# Designing a minibinder for a Streptomycetaceae anti-sigma factor antagonist

The target is an anti-sigma factor antagonist from Streptomycetaceae.

Target sequence: MFSDTDSITLTDVVQTQGCAMLRVAGKLDVSTEQQLQEHAGTLVDAGHHHLVLDLTALAFCDSRGLNCLLSLNWLCQRFNGELLLAAVGNRVLQMLALTGTQHVFRCYPTPGAALAAVPPEHRPVWPPTG

Starting binder sequence: SDEEKEIFSKMFRTYLNVIENAPKEDAKAFLRSFLDFLKTPMGKEMLEFMKNDADPELRKRFMKKFDEYSQ

Here is the predicted structure of the unmutated complex.
Amino acid sequence: MFSDTDSITLTDVVQTQGCAMLRVAGKLDVSTEQQLQEHAGTLVDAGHHHLVLDLTALAFCDSRGLNCLLSLNWLCQRFNGELLLAAVGNRVLQMLALTGTQHVFRCYPTPGAALAAVPPEHRPVWPPTG
Amino acid sequence: SDEEKEIFSKMFRTYLNVIENAPKEDAKAFLRSFLDFLKTPMGKEMLEFMKNDADPELRKRFMKKFDEYSQ
């Protein structure tokens, strides 16, 4: 059978009225970017205008993936929110640097650091309890 | 509003900077992805901005790369 390395797993980690954290695992490319775009778009439409992407397990991002991240950043900004990237791996950081976009995104070393940057009125309790 | 136009302009400039400054094959792949994005409901708003409100100089720079990479 064919390779199954072209997959993405999206996990809703925590949500408040104005914020959502989404864990993104796998590869972000032409075969997977639409899944992320649609899921994140649904979160933003539901009012989660501060969107934290936990990229701890994101192993790969190409030019199609970059366009997806840029469009999500733009979408959040249109609603006076923000896209926040947590735990961006070195390979993905190299792609951002290669394209001159590393300063376009707000990047944080951990999910907790990214959530702390969300305005207090939208900030979820972290780590989750109960 | 003027704030919305600024957000659109900033984002268009960001896309254009990627297309102009990434290595050639990455820039070509990114341009194809951007063109596909412009076909979506959200991207059509950016396309309308590009047609009606974008700085003519930015539009000219985009068309130059579009022509260059569409051969």

All structures and mutation effects described here come from computation, not from experiment.

## Trial 1

Problem: In the starting binder, M11 lies against target L70 and W74, and T14 touches target V104. What does M11H+T14Q do?

Solution: The ranking is essentially unchanged, so the starting design stays. H11 keeps W74 and trades L70 for a hydrogen bond to target Q77, while Q14 still meets V104. New polar contacts may offset the lost hydrophobic one.

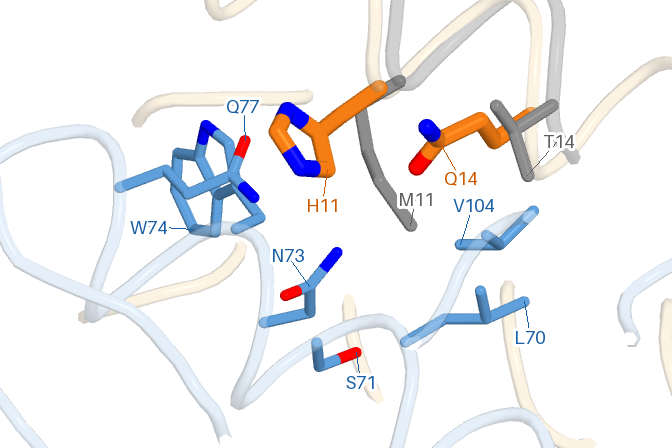
M11H+T14Q, with old side chains in gray, new ones in orange, and target residues including L70, W74, Q77 and V104 in blue. The close-ups each come from a single predicted structure, whose polar contacts are dashed; the discussion ignores those that don't recur across predictions.

## Trial 2

Problem: Binder D26, in helix 2, makes a backbone hydrogen bond with target S63. How does D26F fare?

Solution: Predicted affinity rises, and D26F is carried forward. The ring contacts target D62, S63, L66, M95 and T99. It probably buries hydrophobic surface that aspartate cannot cover, and removing a negative charge near D62 may also help.

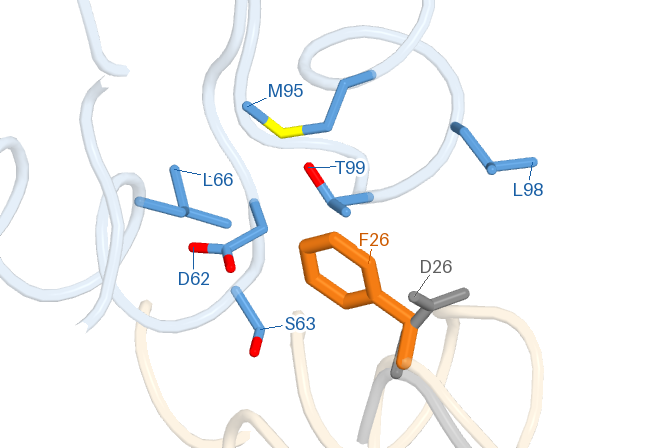
D26F among target D62, S63, L66, M95, L98 and T99.

## Trial 3

Problem: In the best design so far, T14 on helix 1 touches target L70 and V104. What follows from T14L?

Solution: The variant ranks lower and is dropped. Leucine reaches the same target residues, so the contacts do not explain the loss. Hydrophobic neighbors alone do not guarantee that a larger, greasier side chain will fit.

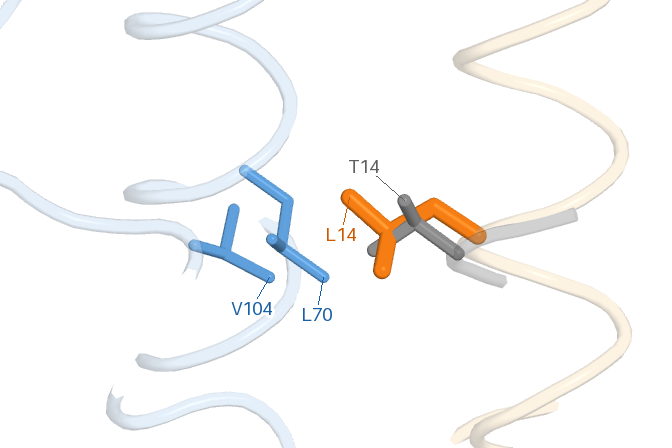
T14L beside target L70 and V104.

## Trial 4

Problem: On binder helix 2, F26 covers the patch around target L66 and M95, F30 lies against target S63, L66, N67 and L70, and D36 forms a salt bridge with target R64. What is the effect of F26N+F30I+D36Y?

Solution: The predicted loss is large, and nothing is kept. The binder can no longer be placed reliably on the target, so new contacts are unknown. Losing both rings and the salt bridge plausibly unseats helix 2, but the mutations cannot be judged separately.

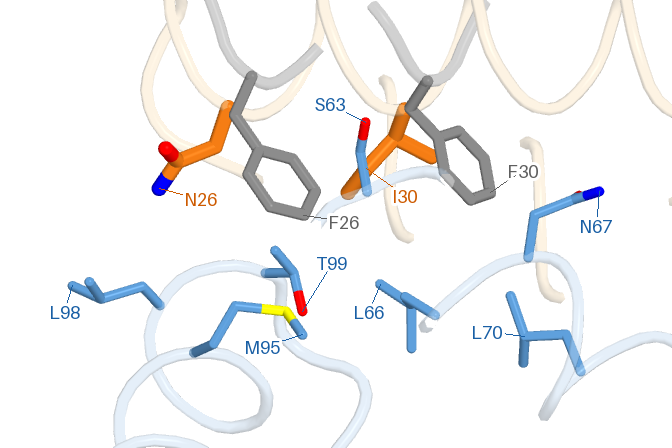
F26N and F30I with target residues including S63, L66, L70 and M95.

## Trial 5

Problem: Binder A29 only grazes target S63, while its neighbor F30 spans the target helix from S63 to L70. Where does A29Q+F30A rank?

Solution: It ranks far lower than the best design so far. Q29 gains a hydrogen bond to S63, but A30 retains only a faint contact with that serine. The likely cause is the gap left over target L66 and L70, which a methyl group cannot fill.

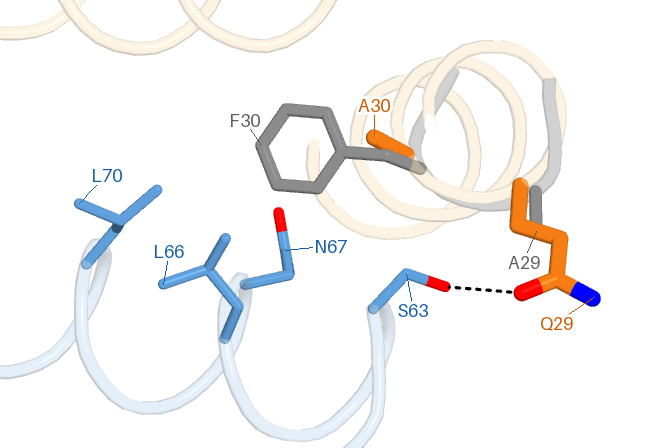
A29Q+F30A facing target S63, L66, N67 and L70.

## Trial 6

Problem: Binder M11 rests on target L70 and W74, and binder A29 hardly reaches target S63. What happens with M11H+A29S?

Solution: The pair is predicted to stabilize the complex and joins D26F in the best design so far. H11 lies against W74, and S29 hydrogen-bonds to S63. A small hydroxyl may supply that bond without crowding binder F30, though neither mutation is tested alone.

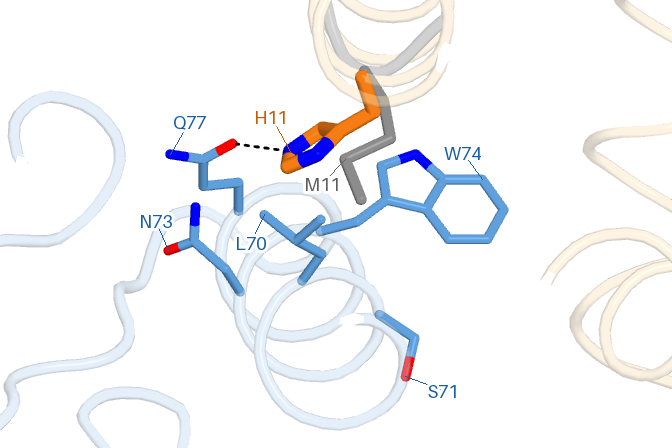
M11H near target L70, S71, N73, W74 and Q77.

## Trial 7

Problem: Binder F26 sits among target D62, S63, L66, M95 and T99, and binder F37 touches target S71 and W74. F26Y+F37Y adds a hydroxyl to each ring. What results?

Solution: Predicted affinity falls sharply, and both mutations are discarded. Y26 merely brushes S63, while Y37 keeps S71 but loses W74. The patch around position 26 may have neither room nor a bonding partner for a hydroxyl, although Y37 could share the blame.

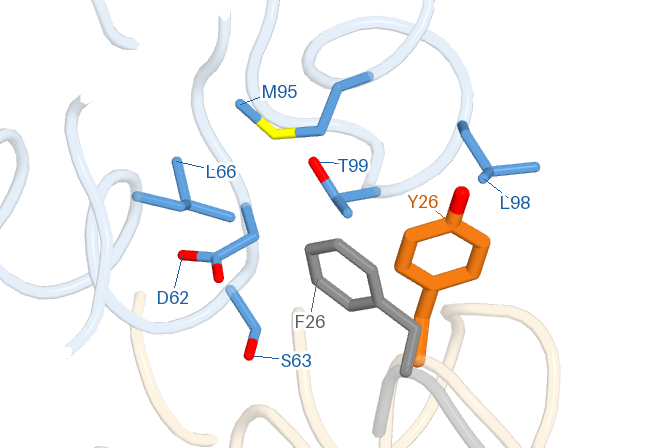
F26Y with target D62, S63, L66, M95, L98 and T99.

## Trial 8

Problem: Binder N21 has only marginal contact with target L98, as does binder F34 with target N67. How does N21M+F34H compare with the best design so far?

Solution: It is a predicted loss. M21 finds no lasting partner on the target, and H34 remains marginal at N67. These contacts offer little explanation, but a polar histidine might disturb packing within the binder itself.

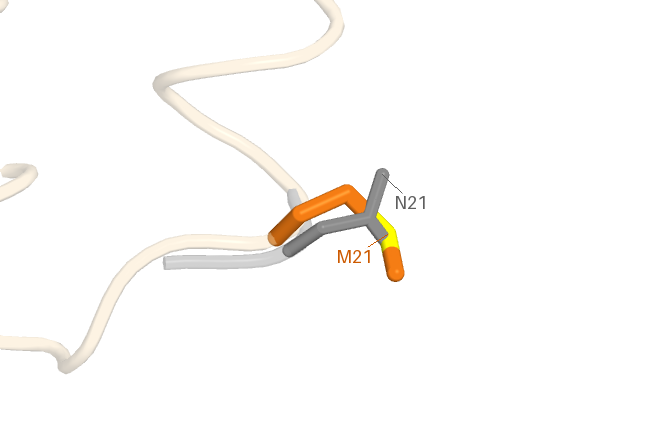
N21M, with no target residue close enough to be drawn.

## Trial 9

Problem: Binder Y15 touches target L70, binder F37 meets target S71 and W74, and M46 on binder helix 3 also leans on W74. What does Y15A+F37Q+M46L do?

Solution: The design ranks higher, and all three mutations are carried forward. A15 has no persistent target contact, Q37 hydrogen-bonds to S71, and L46 stays on W74. Binder S33 also gains a backbone hydrogen bond with target N67. Less bulk may let helix 2 settle against these polar residues, but the credit belongs to the set.

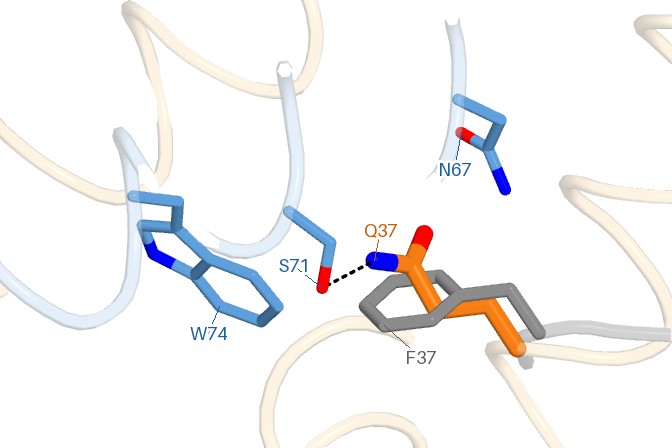
F37Q opposite target N67, S71 and W74.

## Trial 10

Problem: P23, in a binder loop, rests on target L98. Binder S33 touches target R64 and hydrogen-bonds to target N67. How does P23I+S33Q turn out?

Solution: It is predicted to destabilize the complex greatly and is rejected. I23 loses steady contact with the target, Q33 keeps R64 but loses N67, and the salt bridge from binder D36 to R64 disappears. Glutamine may be too long for serine's close hydrogen bonds, and the loop may depend on proline's rigidity.

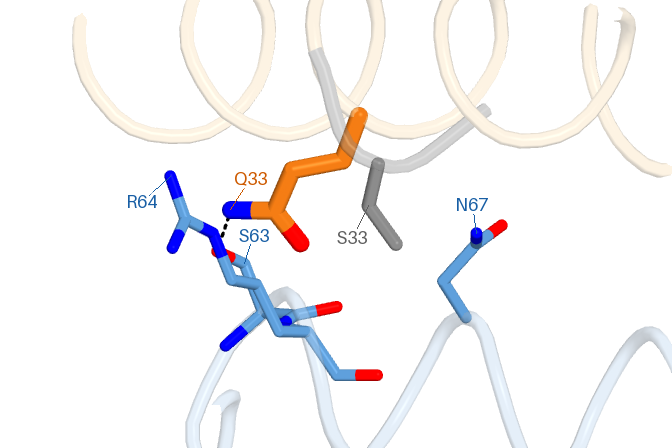
S33Q next to target S63, R64 and N67.

## Trial 11

Problem: V18, on binder helix 1, contacts target L66. What is the effect of V18Y?

Solution: A large predicted loss follows, so valine stays. Y18 hydrogen-bonds to target S63 and touches L66 and T99. However, binder F26 loses its packing against target D62 and S63, and binder P23 leaves target L98. The bulky ring seems to gain its contacts by displacing its neighbors.

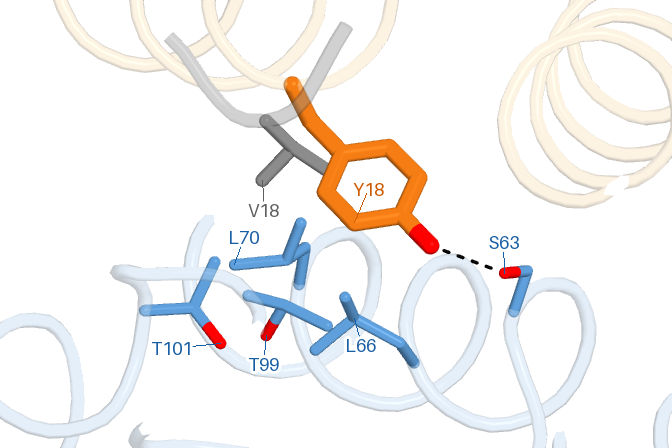
V18Y with target S63, L66, L70, T99 and T101.

## Trial 12

Problem: Binder F30 covers target S63, L66, N67 and L70, while binder R32 holds a positive charge near target R64. Where does F30L+R32K rank?

Solution: It ranks lower and is set aside. L30 reaches only L66, and K32, still positive, has slight contact with R64. Leucine is hydrophobic, but it probably lacks the breadth to cover this stretch of helix as a flat ring does.

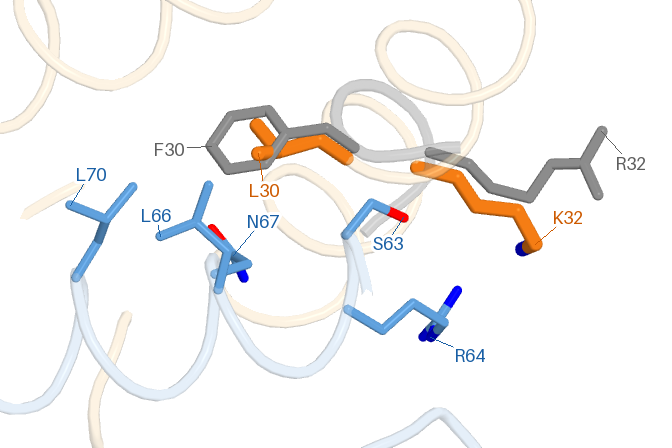
F30L+R32K along target S63, R64, L66, N67 and L70.

## Trial 13

Problem: Binder I7 lies against target Q77 and R78, binder T14 against target L70 and V104, and binder R32 near the like-charged target R64. What comes of I7L+T14Q+R32E?

Solution: Predicted affinity falls, and the set is dropped. L7 keeps the same partners, Q14 loses L70, and E32 skims R64 without forming a salt bridge. Any relief from repulsion is apparently outweighed, perhaps by a poorer fit along helix 1.

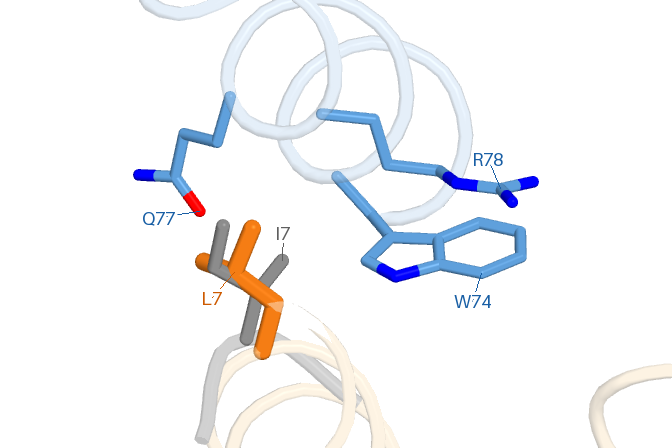
I7L beside target W74, Q77 and R78.

## Trial 14

Problem: Along binder helix 1, E4 forms a salt bridge with target R78, H11 now touches both target L70 and W74, and V18 meets target L66. How does E4A+H11S+V18L fare?

Solution: It ranks far lower, and none of it is retained. A4 cannot make the salt bridge, and S11 scarcely reaches W74. L18 adds target T99, but binder F30 loses L66. Lost contacts at positions 4 and 11 and crowding at 18 may all contribute.

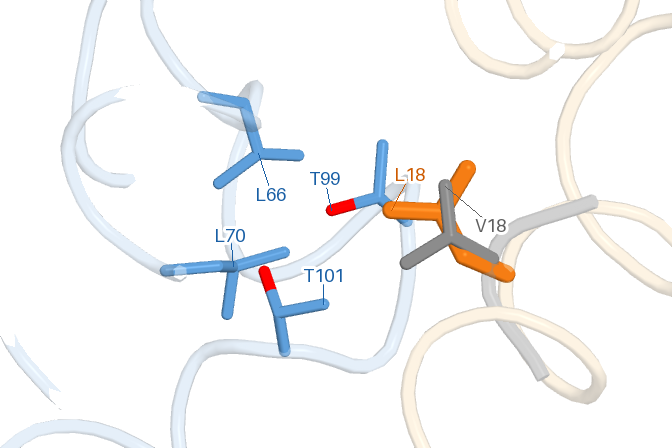
V18L near target L66, L70, T99 and T101.

## Trial 15

Problem: M42, on binder helix 3, sits against target W74, L75 and R78. What does M42Y do?

Solution: Predicted affinity holds about level, and methionine stays. Y42 keeps W74 and L75, gives up R78, reaches target F79 and hydrogen-bonds to target D45. This site appears to have room for a ring, with gains and losses roughly canceling.

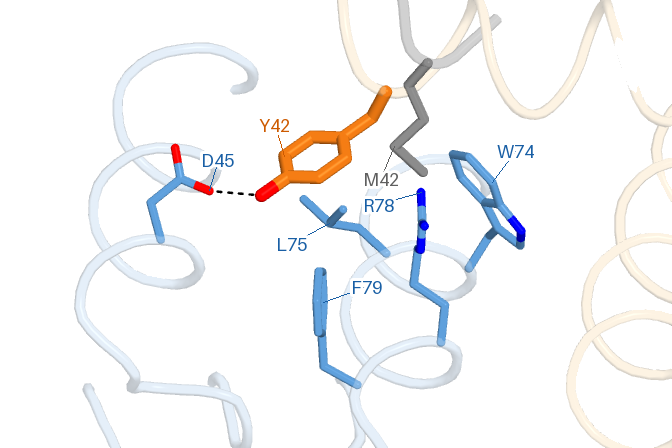
M42Y among target D45, W74, L75, R78 and F79.

## Trial 16

Problem: Binder E4 pairs its negative charge with target R78. What happens when E4D shortens the side chain?

Solution: There is no appreciable change in rank, so E4 remains. D4 forms the same salt bridge, which suggests that the flexible arginine accommodates either length.

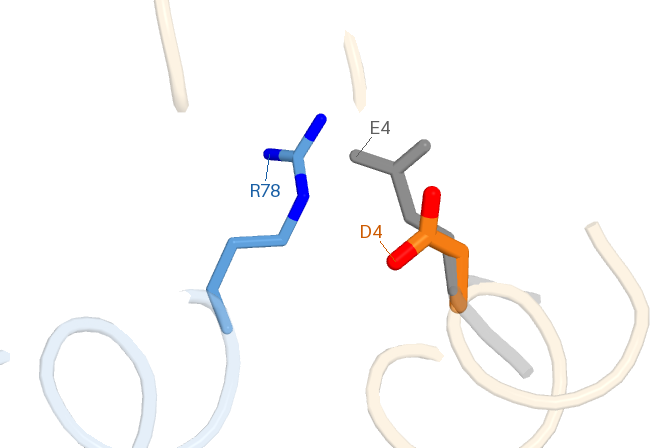
E4D with target R78.

## Trial 17

Problem: Binder S29 hydrogen-bonds to target S63, and E45 on binder helix 3 forms a salt bridge with target R78. What is the result of S29L+E45Y?

Solution: The pair is predicted to destabilize the complex and is not kept. L29 only grazes S63, and Y45 makes no consistent target contact. The likely cost is giving up polar interactions without gaining packing in return.

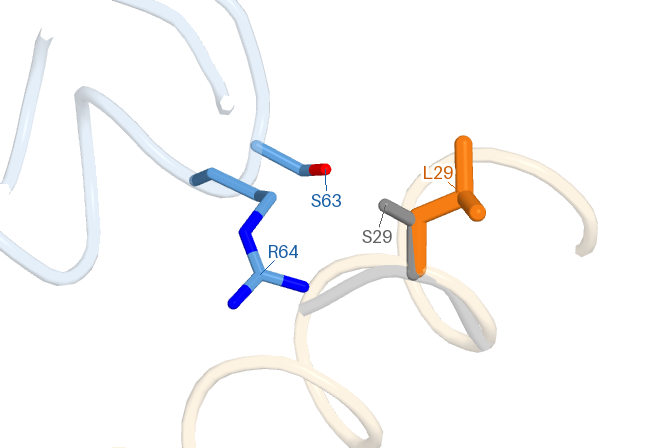
S29L beside target S63 and R64.

## The final design

The overall best is the design from trial 9, which carries M11H+Y15A+D26F+A29S+F37Q+M46L. It ranks far higher than the start, and its interface is predicted with confidence.

Final binder sequence: SDEEKEIFSKHFRTALNVIENAPKEFAKSFLRSFLDQLKTPMGKELLEFMKNDADPELRKRFMKKFDEYSQ

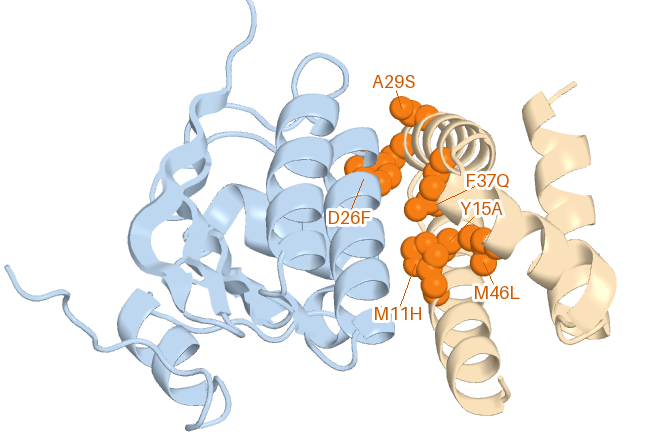
The final complex, with the target in pale blue, the binder in pale orange, and side chains that differ from the start as orange spheres.

## What this target wants from a binder

The predictions favor phenylalanine at binder positions 26 and 30, covering the hydrophobic surface around target L66, L70 and M95. D26F is the only gain traced to a single mutation, and every variant that replaces either ring ranks lower, though always alongside other mutations.

Around these rings, the favored side chains are polar: binder S29 for target S63, S33 for target N67, and Q37 for target S71. Acids at binder positions 4 and 45 pair with target R78, and binder D36 pairs with target R64. Binder F8, H11, M42 and L46 gather around target W74. Aspartate at position 4 and tyrosine at 42 are tolerated without a predicted gain.

The predictions argue against tyrosine at binder position 18 and leucine at 14, where the smaller valine and threonine do better. Evidence from combined mutations also discourages adding a hydroxyl to binder F26, shrinking F30, lengthening S33 or replacing P23. A new contact is not worth having if it displaces the packing already in place.